A methionine lies in the middle of a helical patch on the flagellar protein FlbT from Pseudomonadota, with prolines to one side and aspartates farther out. This patch is the site for a 71-residue helical minibinder. Every structure and binding effect described here is computed, and none has been measured.

Target: MPLRIELKPNERLIINGALIRNGDRRSVFMIENQCKFLRESEIIFEGDADTAAKRLCVTLQLIYLADNPAEADDLFVRQANQLMEAAPSMAPYILAIQDELSARQYHRAVKRGRDLVAYERSLQAHLETAQDGPRTQEEMPEKAREE

Starting binder: SPSELTLRLLEAISRAYKLIRRAGGEISPEVAKRLYQRFQRYERRDGAREGLSPEMRELYEFLKERAKEAQ

Computed backbone of the complex, before any changes:
Amino acid sequence: MPLRIELKPNERLIINGALIRNGDRRSVFMIENQCKFLRESEIIFEGDADTAAKRLCVTLQLIYLADNPAEADDLFVRQANQLMEAAPSMAPYILAIQDELSARQYHRAVKRGRDLVAYERSLQAHLETAQDGPRTQEEMPEKAREE
Amino acid sequence: SPSELTLRLLEAISRAYKLIRRAGGEISPEVAKRLYQRFQRYERRDGAREGLSPEMRELYEFLKERAKEAQ
Repeated sequence: MPLRIELKPNERLIINGALIRNGDRRSVFMIENQCKFLRESEIIFEGDADTAAKRLCVTLQLIYLADNPAEADDLFVRQANQLMEAAPSMAPYILAIQDELSARQYHRAVKRGRDLVAYERSLQAHLETAQDGPRTQEEMPEKAREE
Repeated sequence: SPSELTLRLLEAISRAYKLIRRAGGEISPEVAKRLYQRFQRYERRDGAREGLSPEMRELYEFLKERAKEAQ
């Protein structure tokens, strides 16, 4: 039940609706009761949600922090469906998120959303590599071989 | 409604996996087991059992057999 929390210097944490920032030193404390918290590494701030997967994660954060507010389920389903229409391979990640939501494990659902974002990033990286196109020109002209 | 939202999500997941299979991708036994359990949960609720499309039922039967390989 108690949860040990270790914060890096200047690391931020949301806890029960408050945003706090650690001081200049590493801190360790125990949370001895149930609370709603997210570490900085788990938070996708709305201003940073520039992809569809990240925007879905913001929805998951809302579901967790606000105890599934009205209409959040509908928003989640619309976002999930749009992602799967664009990239069917996201379906396993969407399934994992939905399993946690249906079990009311909202913090776990937020964590599974990070897996979706990581997968989206890997897809974008592959597309960028493929979009650079095949370089059939003598070995590696892309490196600006002025040297 | 909650039941309608669940059906919409299952339909989209089903469509995505059908595309994966047509492209030569495989549904692992572990994933098949999880998705099969999702279908089972949906069917167990009153008022939801009539909502599976024929295409969803076909996937559902495939998942049942594929999930047995998860052991």

The binder's first helix runs from the target's Asp73 and Asp74, past that methionine, Met84, to Pro88 and Pro92. Its second helix meets target Leu95, Gln98, Asp99 and Ser102. Each step is compared with the parent sequence, the best design up to that point.

## Step 1: V31M

With V31M installed, the binder is predicted to bind less well. Val31, on its second helix, only grazes target Leu95. A longer methionine could in principle reach farther, but the variant has no reliable placement on the target, so the cause is unclear. The parent sequence stays.

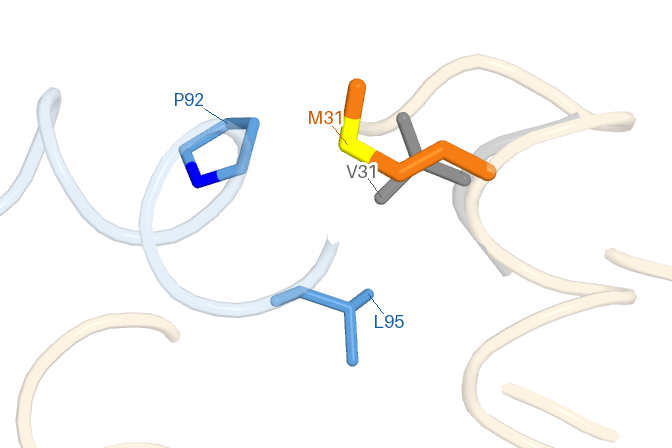
V31M laid onto the parent's pose near target Pro92 and Leu95, with the old side chain gray, the new one orange and target residues blue. Here and below, any dashes link polar atoms that lie close in one sampled model; the text goes by what most predictions agree on, which may be fewer bonds.

## Step 2: L5F and R34V

The variant carrying L5F and R34V comes out with lower predicted affinity and is dropped. Binder Leu5 rests against target Asp73 and Asp74, while binder Arg34 lies on Leu95 and forms a salt bridge with Asp99. Phenylalanine adds bulk and valine removes a charge; the variant docks uncertainly, and either could be responsible.

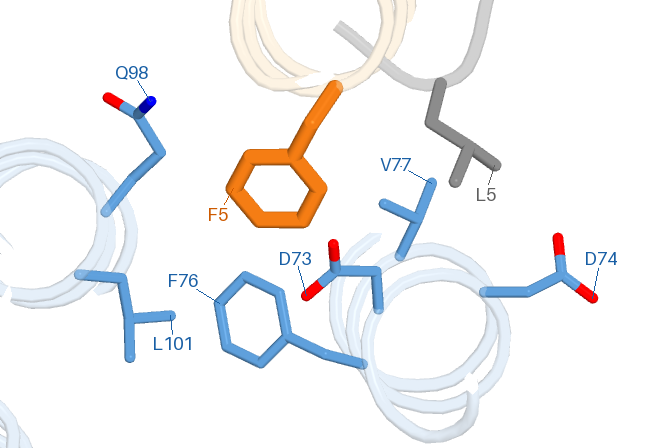
L5F beside target Asp73, Asp74 and Val77.

## Step 3: I13E

Here we model I13E, and it appears to impair binding. Ile13, midway along the binder's first helix, leans on target Met84. No convincing complex emerges with glutamate, probably because a carboxylate is costly to bury against a nonpolar surface. Isoleucine stays.

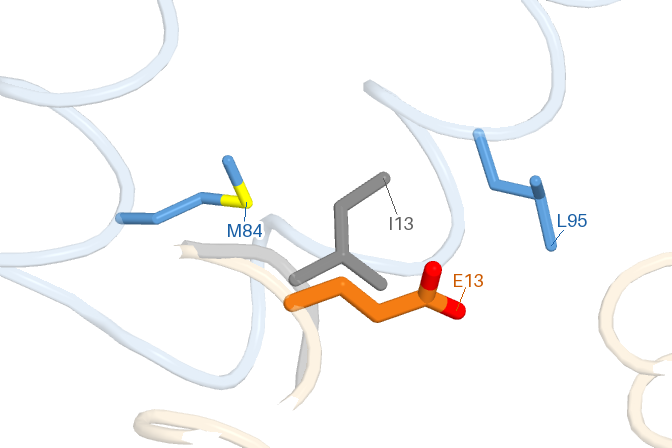
I13E overlaid on the parent's pose, with target Met84 and Leu95.

## Step 4: L5M and R15Q

Here's what L5M and R15Q do together: they lower predicted affinity. Methionine puts a more flexible chain where binder Leu5 meets target Asp73 and Asp74, and glutamine removes the charge of Arg15, which has no lasting target contact. The variant's position is too uncertain to separate their effects, and neither is kept.

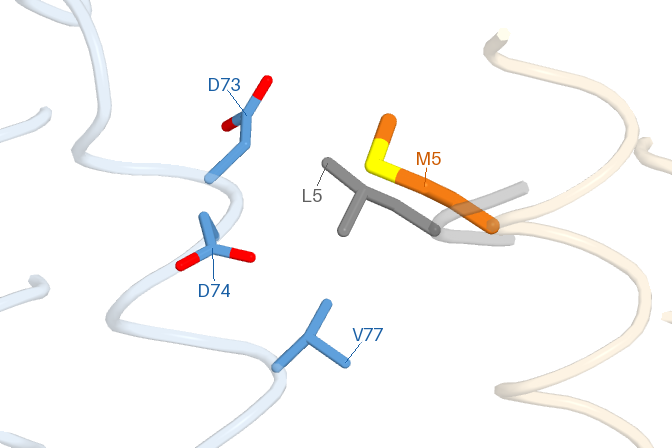
L5M overlaid on the parent's pose, near target Asp73, Asp74 and Val77.

## Step 5: A16L

The A16L variant is expected to bind the target less strongly than the parent sequence. Binder Ala16 sits against target Met84 and Pro88. Leucine suits that chemistry but yields no dependable bound arrangement, which suggests there is little room beyond a methyl group. We keep alanine.

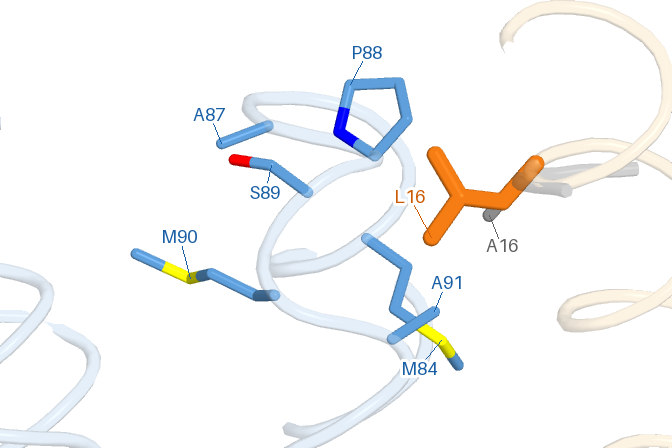
A16L on the parent's pose, facing target Met84, Pro88 and Ala91.

## Step 6: R34F

With R34F in place, the prediction is for a poorer binder. Phenylalanine might cover target Leu95, as the arginine's aliphatic stem does, but it cannot pair with Asp99. That loss may be why the complex becomes ill defined. Arginine is retained.

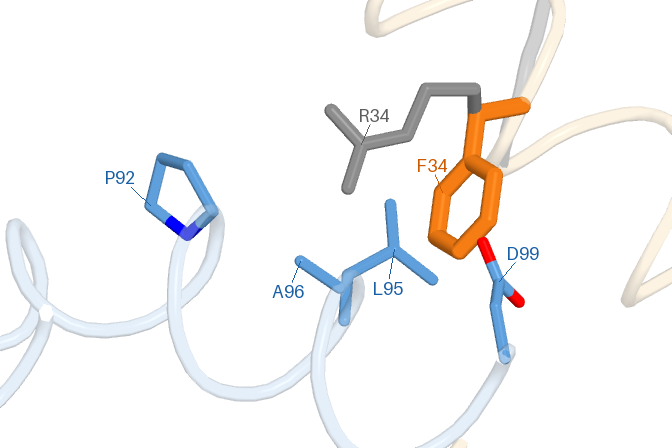
R34F on the parent's pose, near target Leu95 and Asp99.

## Step 7: R34A

R34A is predicted to be affinity-lowering and is set aside. Alanine gives up both the packing on target Leu95 and the salt bridge to Asp99, and no trustworthy pose remains. Since small and large nonpolar replacements both do worse, the missing charge is a plausible common cause.

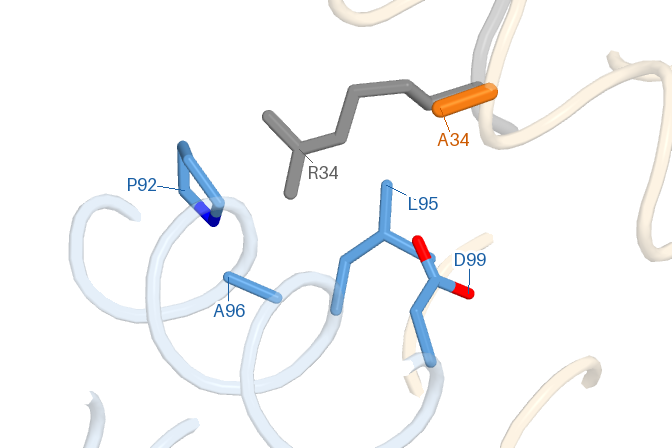
R34A overlaid on the parent's pose, with target Leu95 and Asp99.

## Step 8: A16W

Modeled next is A16W, which appears to weaken binding. An indole must fit where the binder's methyl group meets target Met84 and Pro88, and the variant finds no clear seat. As with leucine, I would infer crowding. The parent sequence stands.

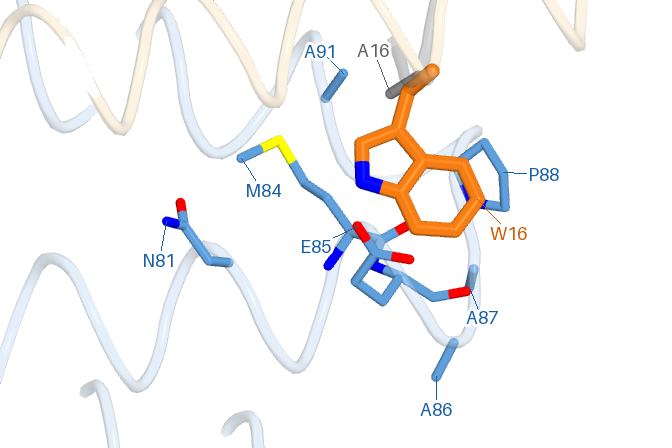
A16W on the parent's pose, among target Met84, Glu85 and Pro88.

## Step 9: L5K and R8V

Together, L5K and R8V reduce the computed affinity. Binder Arg8 forms a salt bridge with target Asp74 and rests on Val77. Valine cannot make that bridge, and although lysine at position 5 brings a charge near Asp73 and Asp74, it also replaces leucine's packing. With the docking unresolved, neither change can be singled out, and both are discarded.

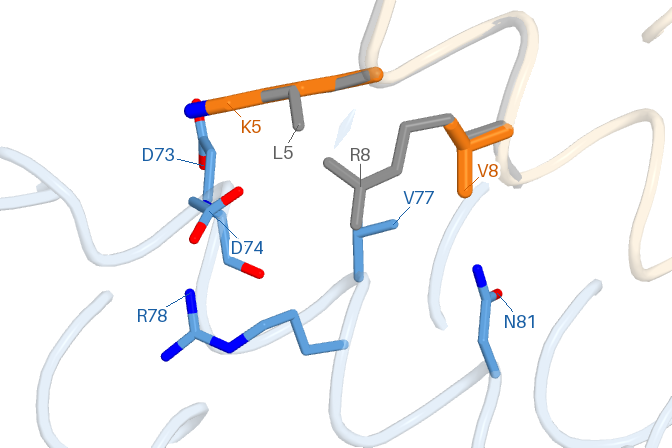
L5K and R8V on the parent's pose, near target Asp73, Asp74 and Val77.

## Step 10: R15L

For R15L, predicted binding is weaker than that of the parent sequence, which stays. Arg15, on the binder's first helix, has no persistent partner on the target, yet the leucine variant cannot be placed with confidence. Direct contacts do not explain this.

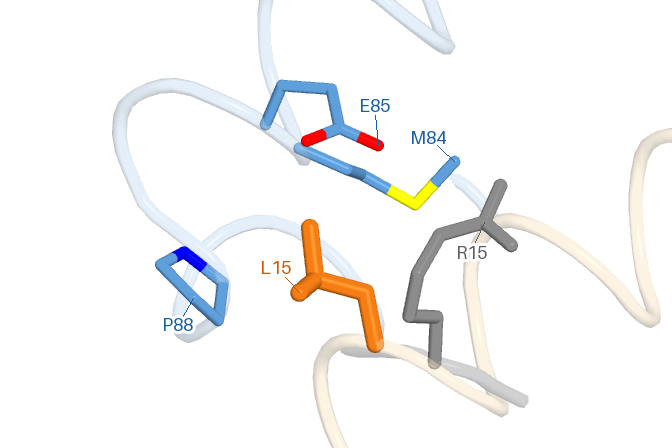
R15L laid onto the parent's pose, near target Met84, Glu85 and Pro88.

## Step 11: A16N and R38M

With A16N and R38M installed, the binder is expected to be inferior. Asparagine brings a larger, polar group against target Met84 and Pro88. Methionine cannot reproduce binder Arg38's salt bridge to Asp99 or its hydrogen bonds to Ser102 and the Gln98 backbone. Either could account for the poorly determined complex, and we keep neither.

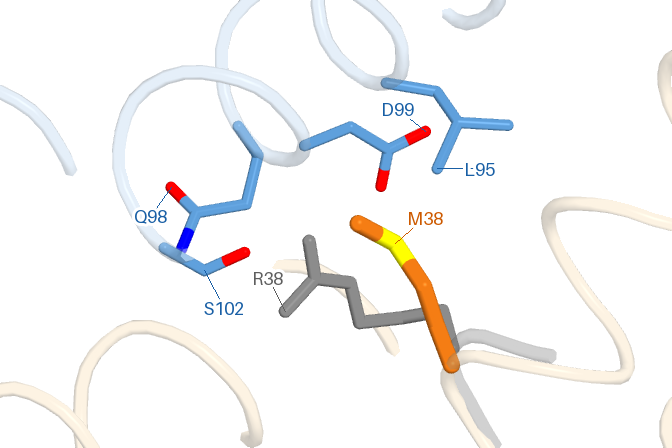
R38M on the parent's pose, facing target Gln98, Asp99 and Ser102.

## Step 12: V31L and F62Y

The pair V31L and F62Y lowers affinity in the prediction and is left behind. Binder Val31 just brushes target Leu95, and Phe62, on the third helix, makes no regular target contact. Both changes enlarge a side chain and might disturb the binder's own packing, but without a credible pose that is conjecture.

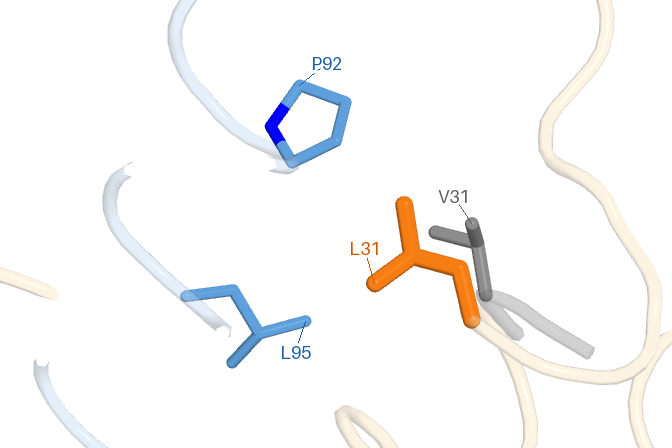
V31L overlaid on the parent's pose, with target Pro92 and Leu95.

## Step 13: Y17R

When Y17R is modeled, binding appears to suffer. Binder Tyr17 lies against target Ala91 and Pro92, a nonpolar surface well suited to an aromatic ring. A flexible, charged arginine presumably covers it less well, and its placement is uncertain. Tyrosine remains.

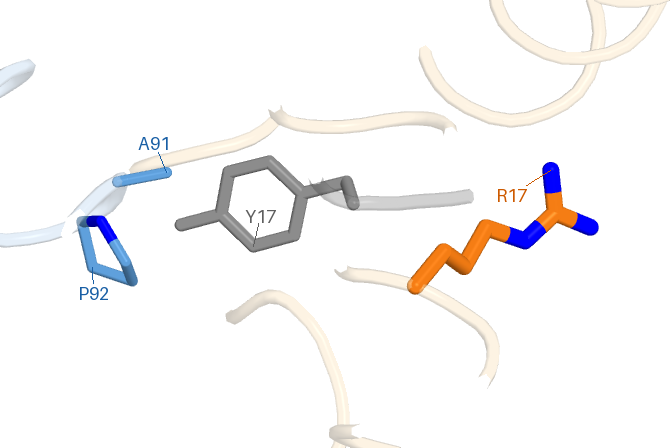
Y17R beside target Ala91 and Pro92.

## Step 14: R15Q

Here's what R15Q does on its own: it lowers predicted affinity, so it is dropped. Glutamine, like leucine, removes a charge and leaves the docking in doubt. Binder Arg15 may contribute longer-range attraction to the acidic target surface, though no stable contact shows it. The result also means L5M need not have caused the loss in step 4.

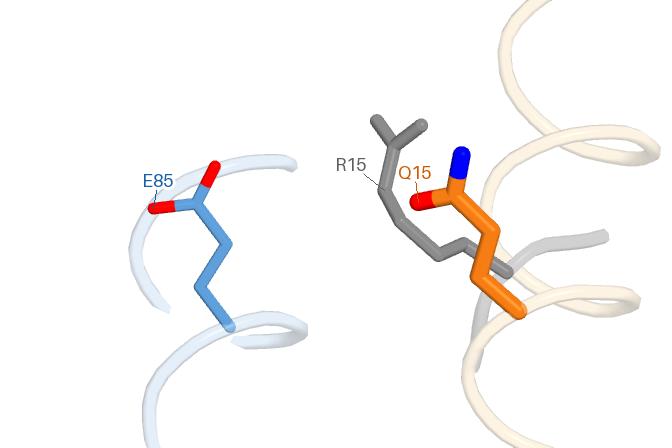
R15Q near target Glu85.

## Step 15: I13L

The I13L variant is predicted to bind more strongly than the parent sequence. Where isoleucine touches target Met84, leucine also reaches Ala91 and Leu95. The two are isomers, so shape is the likely explanation: branching farther from the backbone seems to put nonpolar bulk deeper between the target's helices. I13L joins the parent sequence.

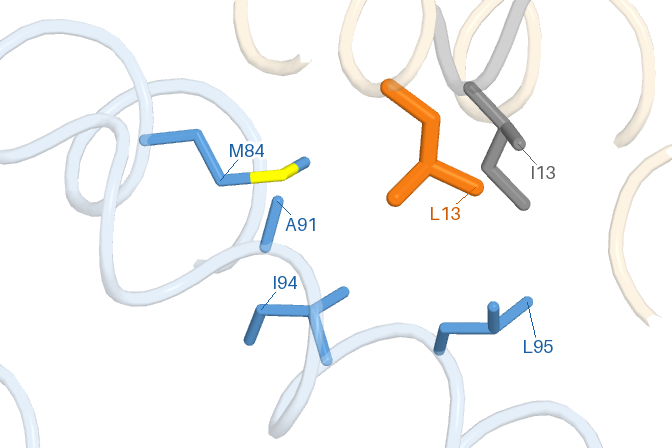
I13L among target Met84, Ala91, Ile94 and Leu95.

## Step 16: L13Y and A23K

With L13Y and A23K installed, the binder is predicted to be superior. Tyr13 keeps target Met84 and Leu95, gives up Ala91, and extends to Ile94 and Gln98, hydrogen-bonding to the latter. Its ring suits the nonpolar groove, while its hydroxyl can satisfy a polar rim. Binder position 23 has no consistent target contact as alanine or lysine, so tyrosine is the likelier contributor, though it is not tested alone. Both changes go forward.

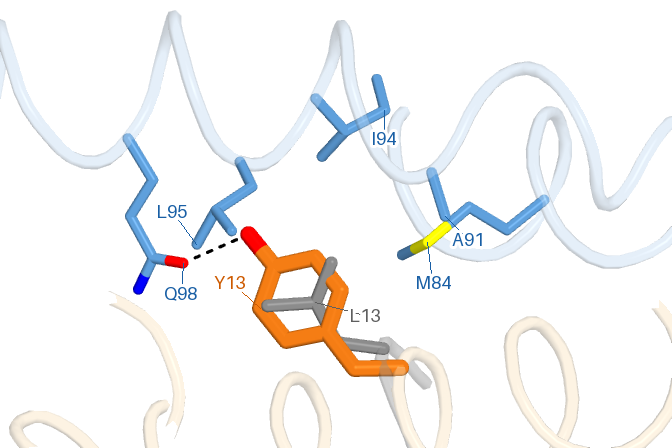
L13Y with target Met84, Ile94, Leu95 and Gln98.

## Step 17: L9F

L9F comes out as strongly affinity-lowering in the prediction. Binder Leu9 fits against target Val77 and Gln98, one helical turn from Tyr13. With phenylalanine there is no well-defined complex, perhaps because another rigid ring overfills this stretch of the groove. Leucine stays.

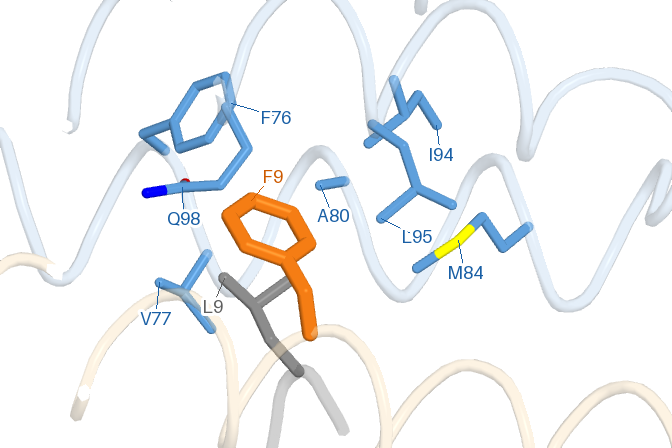
L9F among target Phe76, Val77, Ala80 and Gln98.

## Step 18: R38Q

What we model here is R38Q, and it appears to enhance binding greatly. Binder Arg38 lies along target Gln98, hydrogen-bonds to its backbone and to Ser102, and forms a salt bridge with Asp99. Gln38 loses the bridge and the Ser102 bond, but still rests on Gln98 and hydrogen-bonds to Gln98 and Asp99. A shorter amide may fit more easily, with Arg34 still supplying a countercharge for Asp99, although the contacts alone do not explain so large a gain. The change is kept.

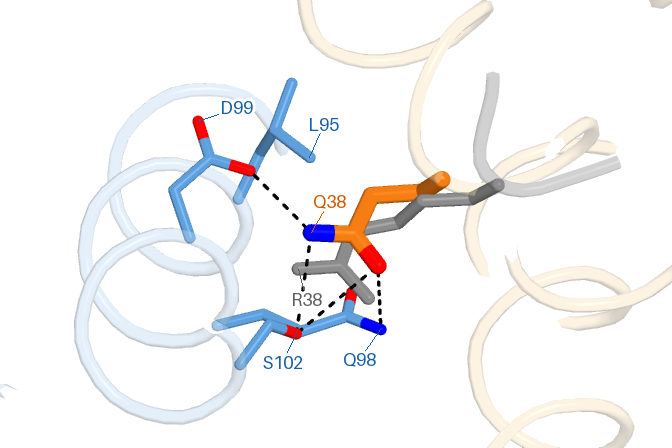
R38Q facing target Gln98, Asp99 and Ser102.

## What this target wants

The best design carries I13Y, A23K and R38Q. It is predicted to bind far better than the starting binder, and its interface is modeled with confidence.

Final binder: SPSELTLRLLEAYSRAYKLIRRKGGEISPEVAKRLYQQFQRYERRDGAREGLSPEMRELYEFLKERAKEAQ

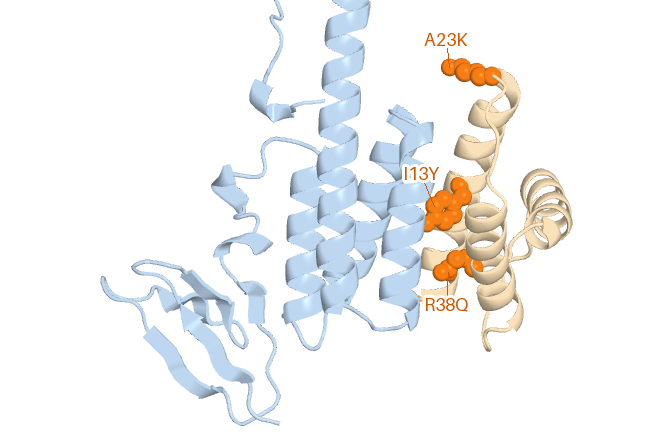
The whole final complex, with the target pale blue, the binder pale orange and side chains that differ from the start as orange spheres.

The predictions favor a first helix that fits closely into the target's nonpolar groove. At its center, binder position 13 does best with tyrosine, tested alongside Lys23. In the final model it contacts target Met84, Ile94, Leu95 and Gln98, with hydrogen bonds to Gln98 and the Leu95 backbone. Leucine there is preferred to isoleucine, and glutamate is disfavored.

The neighbors appear less tolerant of bulk. The models favor leucine over phenylalanine at binder position 9, against target Val77 and Gln98, and a small alanine at 16, against Pro88. Binder Tyr17 covers Ala91 and is preferred to arginine. Binder Ala12, Leu19, Ile20 and Leu35 complete the packing but are untested, and Leu5 is changed only in combination.

At the edges, the favored design pairs binder Arg8 with target Asp74 and binder Arg34 with Asp99, the latter better supported by single changes. Position 38 is predicted to do much better with a neutral, hydrogen-bonding glutamine than with another arginine. The predictions argue against nonpolar residues at 34, enlarging Leu9, Ala16 or Val31, and removing Arg15, even though it makes no stable contact with the target.